The binder covered a patch of the FeoA-like domain-containing ferrous iron transporter protein from Eubacteriales where strands and short loops met two helical segments. Leucine, isoleucine, valine and alanine made much of this surface hydrophobic, while arginines and lysines added positive charge.

Target sequence: MTLQNGEIGKYYQVTGLEMEGNLLQRLQALGLTVGTKIKVQNRKKDGAVIFKVRGTRLAVGKRIARQIEIEEAVEGGHENE

The binder was a nanobody, numbered here sequentially along its chain, with this starting sequence: EVQLVESGGGLVQPGRSLTLSCAASGFTSSMYFMGWYRQAPGKQRELVAAIVAGYTTYADSVKGRFTISRDNAKNSIYLQMNSLRPEDTALYYCALAENVWSFSNPSYMDYWGQGTQVTVSS

Folding the sequences together gives this model.
């Protein structure tokens, strides 16, 4: 699935980044790399997404959100409950 | 080429109002984010207000006094500044990002205007 379809309040792990060049380098410098956990904080039906990565907030439009591949991650484990 | 043109700054007395405007042109993305920053002499540029992904956000120091709005037909944003205080004195910048907006790092903004001065003084 892609970030465009991420649900508000859920945690995900980045599995792929399909953009190239300077945009890819900029997103990686802002902390968005494969394997990184993110939290979706808000989204609009036009496809724009606000999310938290490494303690900072970013916003991307729908085109970029469709190029960020994600999978659901655990929010923080309770292994004994 | 992307251009941002600010207007509406000036010298006003405390307690008065001003409206800033910023018109944007030359960008190619159908999704873009705009906001207002300000910089007082000797201080870092700080976020004042932004319209990002359908949200409005405000610095704590201006909440309840300033209102940001957007006219999509004109590709413009506005900042209504009410109850102005001497501490609001700064150079006010329009900012635009076409791909990614960082709420915590203005160094990643794609475009800046030249700024419009707001001076609040007796």
């Amino acid at each position: 699935m892609t970030l465009q379809n991420g649900e508000i309040g859920k945690y995900y792990q980045v599995t792929g980044l399909e953009m190239e060049g300077n945009l890819l380098q900029r997103l990686q410098a802002l902390g968005l790399t494969v394997g990184t956990k993110i939290k979706v904080q808000n989204r609009k039906k036009d496809g724009a997404v606000i999310f938290k990565v490494r303690g900072t907030r970013l916003a991307v439009g729908k085109r970029i959100a469709r190029q960020i591949e994600i999978e659901e991650a655990v929010e923080g484990g309770h292994e004994n409950e | 080429e992307v251009q941002l043109v600010e207007s509406g700054g000036g010298l006003v007395q405390p307690g008065r109002s001003l409206t800033l405007s910023c018109a944007a042109s030359g960008f190619t993305s159908s999704m873009y984010f705009m906001g207002w920053y300000r910089q007082a002499p000797g201080k870092q540029r700080e976020l004042v207000a932004a319209i990002v992904a359908g949200y409005t956000t405000y610095a704590d120091s201006v909440k309840g006094r300033f209102t940001i709005s957007r006219d999509n037909a004109k590709n413009s944003i506005y900042l209504q500044m009410n109850s102005l205080r001497p501490e609001d004195t700064a150079l006010y910048y329009c900012a635009l990002a076409e791909n990614v907006w960082s709420f915590s790092n203005p160094s990643y903004m794609d475009y800046w205007g030249q700024g419009t001065q707001v001076t609040v003084s007796s």

At the start, its CDR1 and CDR2 lay against the target's strands and loops, while CDR3 paired with one strand through backbone hydrogen bonds and reached a neighboring helix. Every structure and binding effect described here was predicted by computation, not measured. Each mutant was made from, and compared with, the best design so far, called the incumbent.

The interface after p.Ser29Phe + p.Trp101Gly was predicted to be far less stable. Binder Ser29 had made no lasting contact, whereas Trp101 had paired its backbone with target Ala59. The mutant could not be placed reliably. Glycine may have loosened CDR3, but the two effects could not be separated.

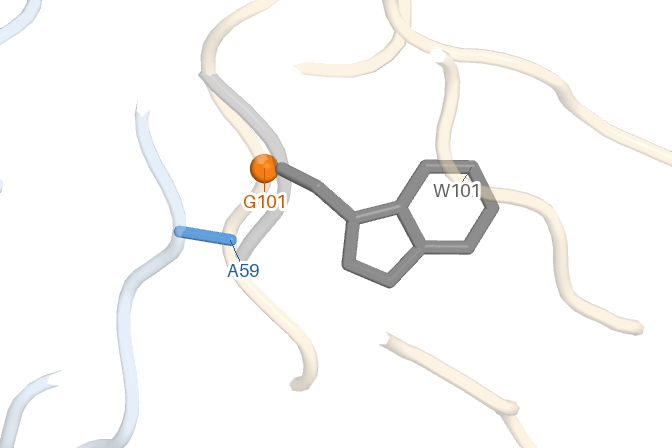
The p.Trp101Gly mutation, with the old side chain in gray, the new residue in orange and target Ala59 in blue. The close-ups each come from a single predicted structure, whose polar contacts are dashed; the text counts only contacts that most of the models share.

If tested, p.Tyr108Leu was expected to come out behind the incumbent. The tyrosine had rested against target Arg26 and Leu30, its backbone hydrogen-bonded to Arg26. The mutant's pose was uncertain, so poorer coverage of the helix by leucine remained a guess.

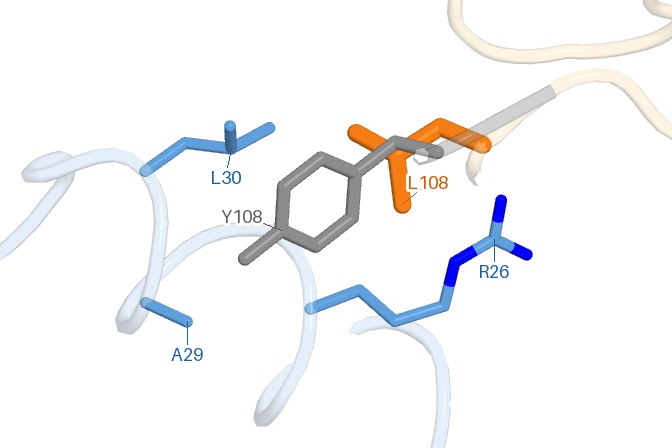
The p.Tyr108Leu mutation beside target Arg26, Ala29 and Leu30.

For p.Phe33Lys + p.Val100Trp, the predicted effect on binding was strongly unfavorable. Binder Phe33 had covered target Ala59 and Val60, and binder Val100 had nestled among target Arg26, Leu27, Leu30 and Val60. No dependable pose emerged. Either a charge on this hydrophobic surface or an oversized ring could have been responsible.

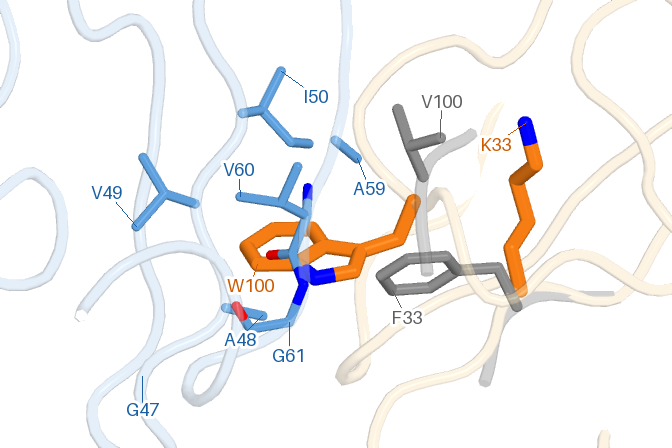
The p.Phe33Lys + p.Val100Trp mutant laid onto the earlier pose, near target Ala48, Ile50, Ala59 and Val60.

With p.Met31Asp + p.Phe103Asp, the modelled interface was more stable, and this mutant became the incumbent. Binder Asp31 gave up methionine's contacts with target Asp46 and Ala48, kept Gly61 and hydrogen-bonded to the Lys62 backbone. Binder Asp103 retained the backbone pairing with target Arg57 and traded packing against Ile50 and Leu58 for a salt bridge and further hydrogen bonding to that arginine. Acidic side chains plausibly suited the basic surroundings, though neither mutation could be credited alone.

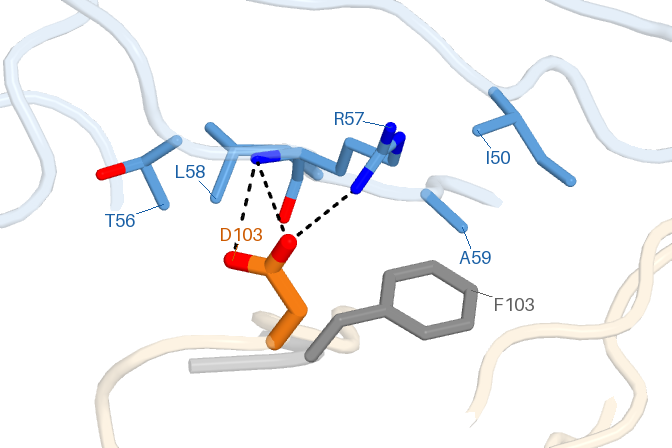
The p.Phe103Asp mutation beside target Ile50, Arg57 and Leu58.

The p.Trp101Phe mutant was expected to fall far behind this new incumbent. Phenylalanine preserved the backbone bond and packing with target Ala59 but lost tryptophan's contact with target Arg57. The larger ring may have mattered while binder position 103 held a small aspartate.

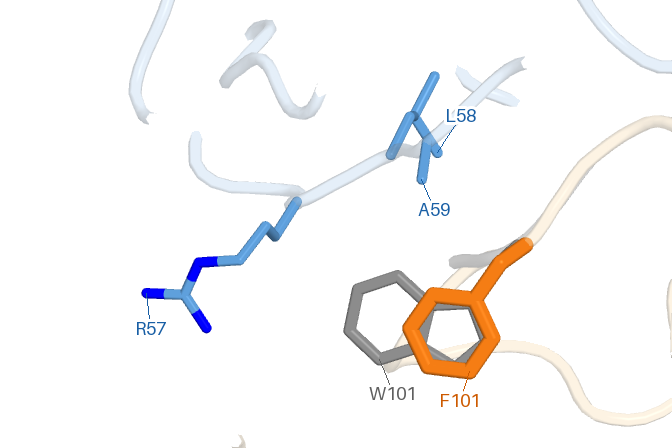
The p.Trp101Phe mutation beside target Arg57, Leu58 and Ala59.

The computed call on p.Thr57Glu was neutral, and the incumbent stayed. Binder Thr57 had only grazed target Arg57, whereas glutamate formed a salt bridge with it. The cost of taking both charges out of water may have cancelled their attraction.

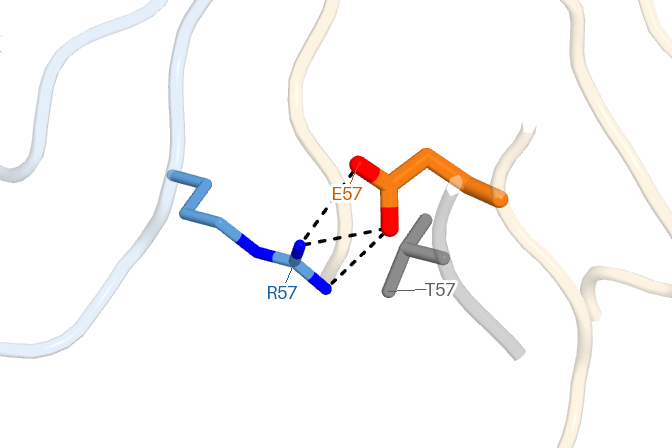
The binder's p.Thr57Glu mutation beside target Arg57.

After p.Asp31Gly, the interface was predicted to be less stable. Glycine merely brushed target Asp46 and Gly61, the hydrogen bond to the target Lys62 backbone disappeared, and CDR2 lost some packing. This suggested that the aspartate side chain had helped seat the binder.

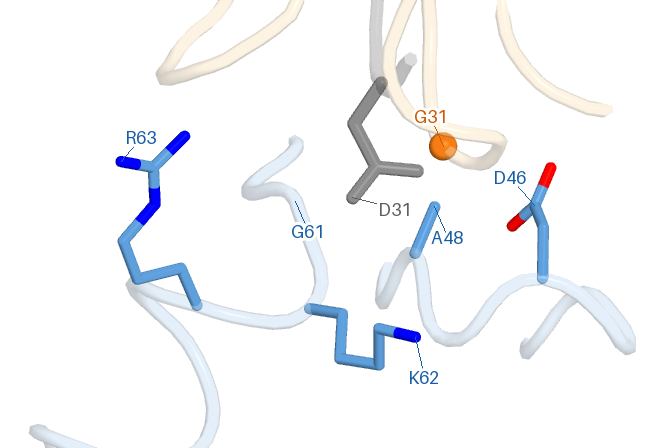
The p.Asp31Gly mutation near target Asp46, Gly61 and Lys62.

In a test, p.Ala53Asp + p.Trp101Phe was expected to trail the incumbent. Binder Asp53 replaced alanine's packing against target Ala48 and Ile50 with hydrogen bonds to Lys44 and Ala48, while binder Phe101 again missed target Arg57. The setback was smaller than with p.Trp101Phe alone, hinting that Asp53 compensated in part.

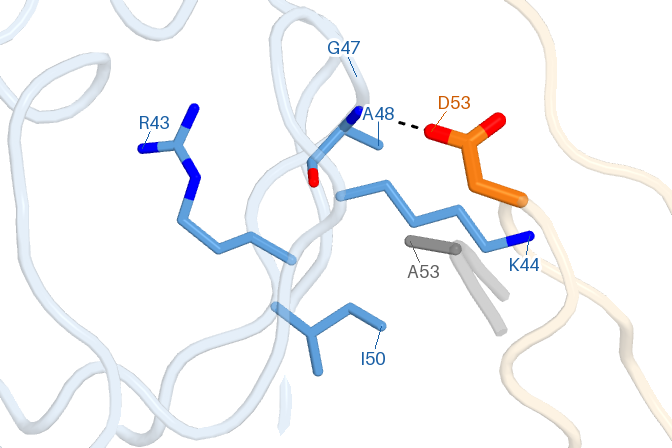
The p.Ala53Asp mutation near target Lys44, Ala48 and Ile50.

The predicted effect of p.Trp101Phe + p.Asp103Phe was favorable, giving a new incumbent with Asp31, Phe101 and the original Phe103. Binder Phe101 kept only its backbone bond to target Ala59. Binder Phe103 surrendered the salt bridge but again lay across target Ile50, Arg57 and Leu58. Only position 103 distinguished this mutant from p.Trp101Phe alone, so alongside Phe101 the ring was much preferred to aspartate, probably because it covered the hydrophobic face of the strands.

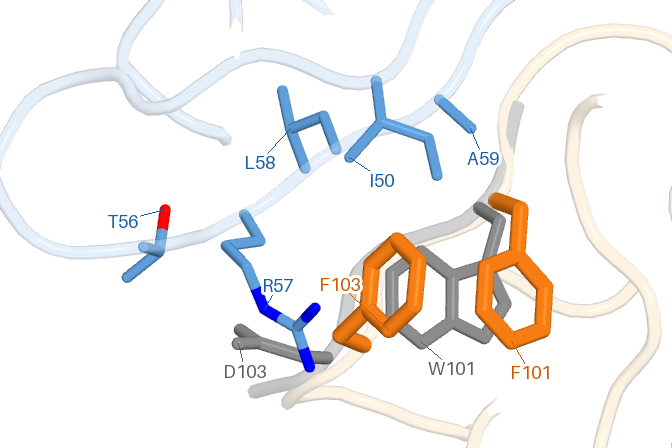
The p.Trp101Phe + p.Asp103Phe mutations beside target Ile50, Arg57, Leu58 and Ala59.

The modelled interface after p.Thr57Gln + p.Tyr108Leu was less stable. Binder Gln57 turned a glancing contact with target Arg57 into a hydrogen bond. Binder Leu108 still touched target Arg26 and Leu30 but lacked the backbone bond to Arg26, and binder Val100 parted from target Leu30. The losses at the helix may have outweighed the new bond.

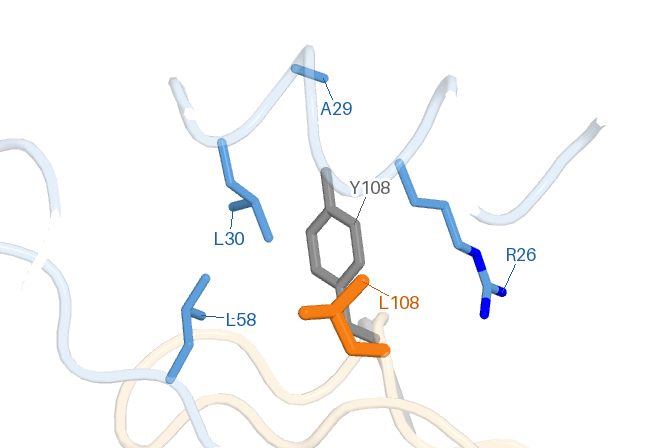
The p.Tyr108Leu mutation near target Arg26, Leu30 and Leu58.

Alone, p.Tyr108Leu was also expected to finish behind the incumbent. This time the backbone bond to target Arg26 survived, but packing against that arginine went, and binder Val100 again lost target Leu30. Every mutant carrying Leu108 had ranked lower, suggesting that tyrosine's broad ring fitted this helix better.

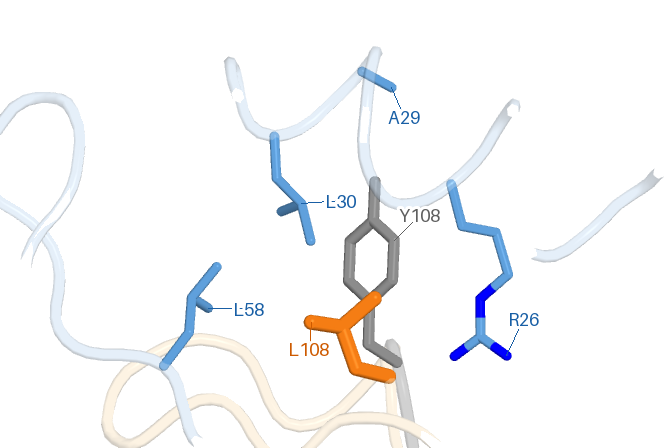
The p.Tyr108Leu mutation with target Arg26, Ala29, Leu30 and Leu58.

For p.Phe101Ile, the computed call was strongly unfavorable. Isoleucine kept the backbone bond to target Ala59 and even added packing there, so its own contacts did not explain the drop. Binder Val52 and Ala53 both lost target Ile50, perhaps because the branched side chain shifted how the binder sat.

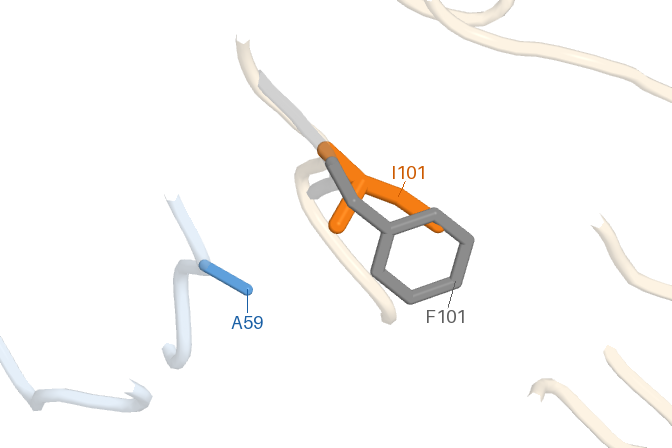
The p.Phe101Ile mutation beside target Ala59.

With p.Val100Gln + p.Phe101Val, the interface was predicted to be much less stable. Binder Val100 had contacted target Leu27, Leu30 and Val60, and binder Phe101 had paired with target Ala59. The mutant found no convincing placement. A polar amide among hydrophobic residues and another branched replacement for the ring were both plausible causes.

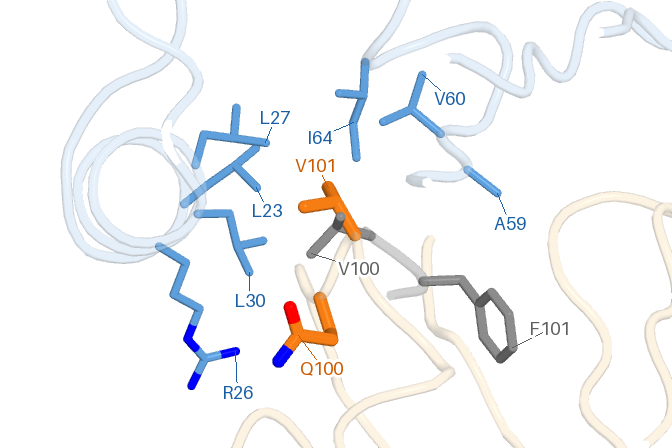
The p.Val100Gln + p.Phe101Val mutations near target Leu27, Leu30, Ala59 and Val60.

If tested, p.Ala53Asp was expected to come out ahead, and it became the incumbent. Alanine had simply rested against target Ala48 and Ile50. Aspartate hydrogen-bonded through its backbone to target Lys44 and through its side chain to the Ala48 backbone, plausibly anchoring CDR2 to that loop. Nearby, binder Tyr55 gained packing against target Ile50 and a hydrogen bond to target Arg57.

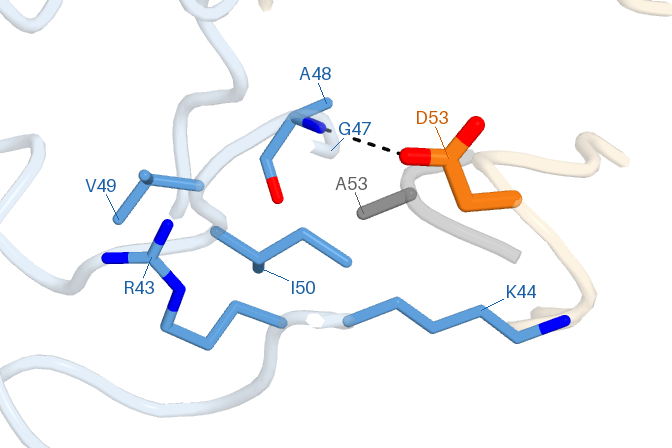
The p.Ala53Asp mutation beside target Lys44, Gly47, Ala48 and Ile50.

The predicted effect of p.Phe33Val + p.Asn99Tyr on binding was strongly unfavorable. Binder Phe33 had spanned target Ala48, Ala59 and Val60, whereas valine made no persistent contact. Binder Tyr99 kept asparagine's contact with target Leu23 but exchanged Ile64 for Asn22. Losing the ring at position 33 offered a likely explanation, although that mutation was never examined alone.

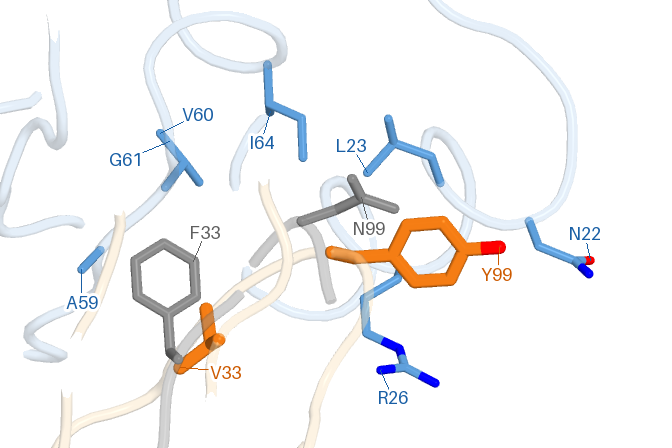
The p.Phe33Val + p.Asn99Tyr mutations near target Asn22, Leu23, Ala59, Val60 and Ile64.

After p.Val52Phe, the modelled interface was less stable. Phenylalanine added target Ala48 to valine's contacts with Ile50 and Ala59, but binder Tyr55 and Thr57 both lost their hydrogen bonds to target Arg57. The extra bulk seemed to gain packing at its neighbors' expense.

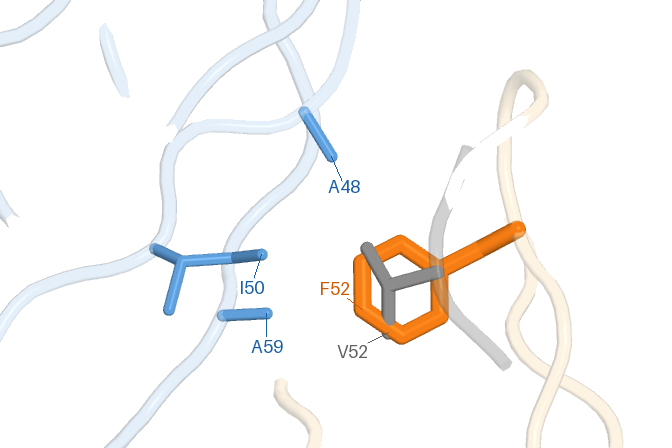
The p.Val52Phe mutation beside target Ala48, Ile50 and Ala59.

The p.Tyr55Thr mutant was expected to rank below the incumbent. Threonine still touched target Ile50 but lost tyrosine's packing against Asn42 and its hydrogen bond to Arg57. It was probably too short to bridge these strands, despite also carrying a hydroxyl.

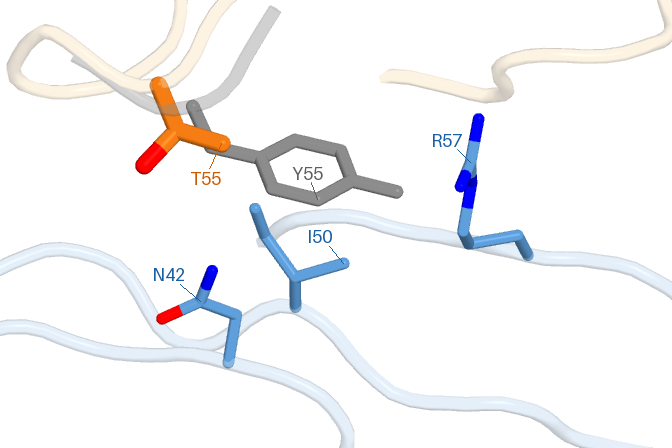
The p.Tyr55Thr mutation beside target Asn42, Ile50 and Arg57.

For p.Asp31Tyr + p.Asp110Trp, the computed call was strongly unfavorable. In the incumbent, binder Asp31 touched target Gly61 and hydrogen-bonded to the Arg63 backbone, while binder Asp110 formed a salt bridge with target Arg26. The mutant had no trustworthy pose. Large aromatics presumably could not replace these small acidic anchors, though each mutation's share was unknown.

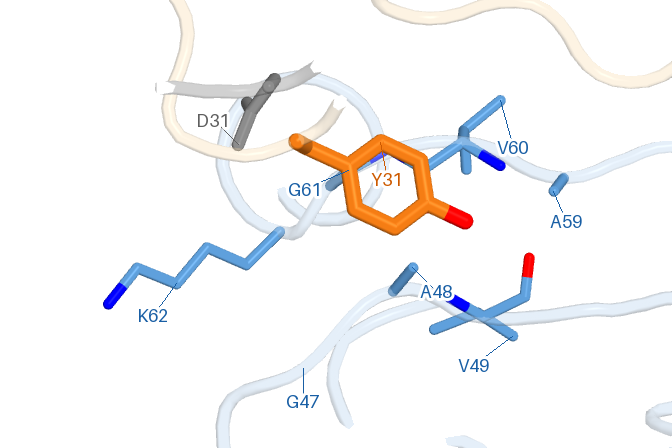
The p.Asp31Tyr mutation, with the mutant laid onto the earlier pose, near target Ala48, Gly61 and Lys62.

The interface after p.Thr57Arg + p.Val100Gln was predicted to be far less stable. The binder's new arginine lay against target Arg57, putting like charges where threonine had made a hydrogen bond. Binder Gln100 retained target Leu27 but lost Arg26, Leu30 and Val60. Repulsion and poorer hydrophobic packing could both have contributed.

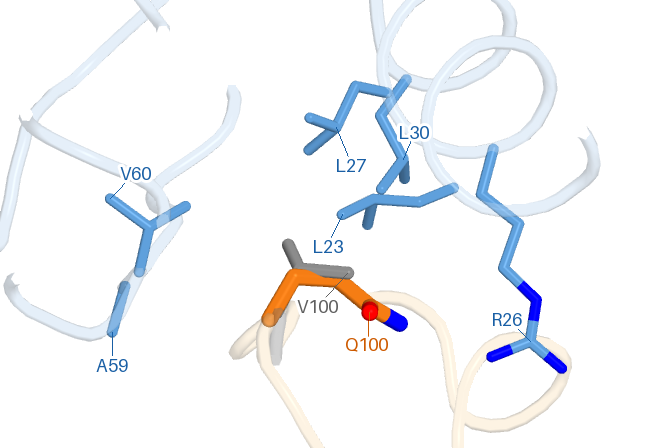
The p.Val100Gln mutation among target Arg26, Leu27, Leu30 and Val60.

The best design overall was the last incumbent, which carried p.Met31Asp + p.Ala53Asp + p.Trp101Phe. It ranked far above the start in the predictions, and its interface was modelled with confidence.

Final sequence: EVQLVESGGGLVQPGRSLTLSCAASGFTSSDYFMGWYRQAPGKQRELVAAIVDGYTTYADSVKGRFTISRDNAKNSIYLQMNSLRPEDTALYYCALAENVFSFSNPSYMDYWGQGTQVTVSS

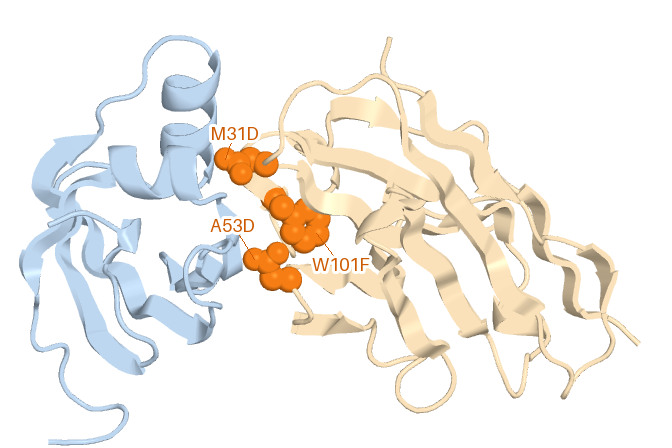
The final complex, with the target pale blue, the binder pale orange and side chains that differ from the start as orange spheres.

Against this target, the predictions favored a hydrophobic center built around CDR3 backbone pairing with target Arg57 and Ala59. On the binder, that meant a compact Val100 between helix and strand, an aromatic Tyr108 against the helix, and Phe33 and Phe103 over the strands. Position 101 did best with an aromatic ring, and phenylalanine there was favored only alongside Phe103.

Around that center, the predictions favored well-placed polar groups on the binder: Asp31 and Asp53 bonding to the target backbone, and a long Tyr55 reaching target Arg57 next to a small Val52. Binder Asp110 remained paired with target Arg26, though it was never varied alone, and an added salt bridge from binder position 57 brought no predicted gain. The predictions argued against glycine at binder position 31, extra bulk at 52 and removal of the rings at 55, 101 or 108. Less certainly, because the evidence came from paired mutations, they also discouraged polar or bulky residues at 100, losing the ring at 33, large aromatics at 31 and 110, and a positive charge facing target Arg57.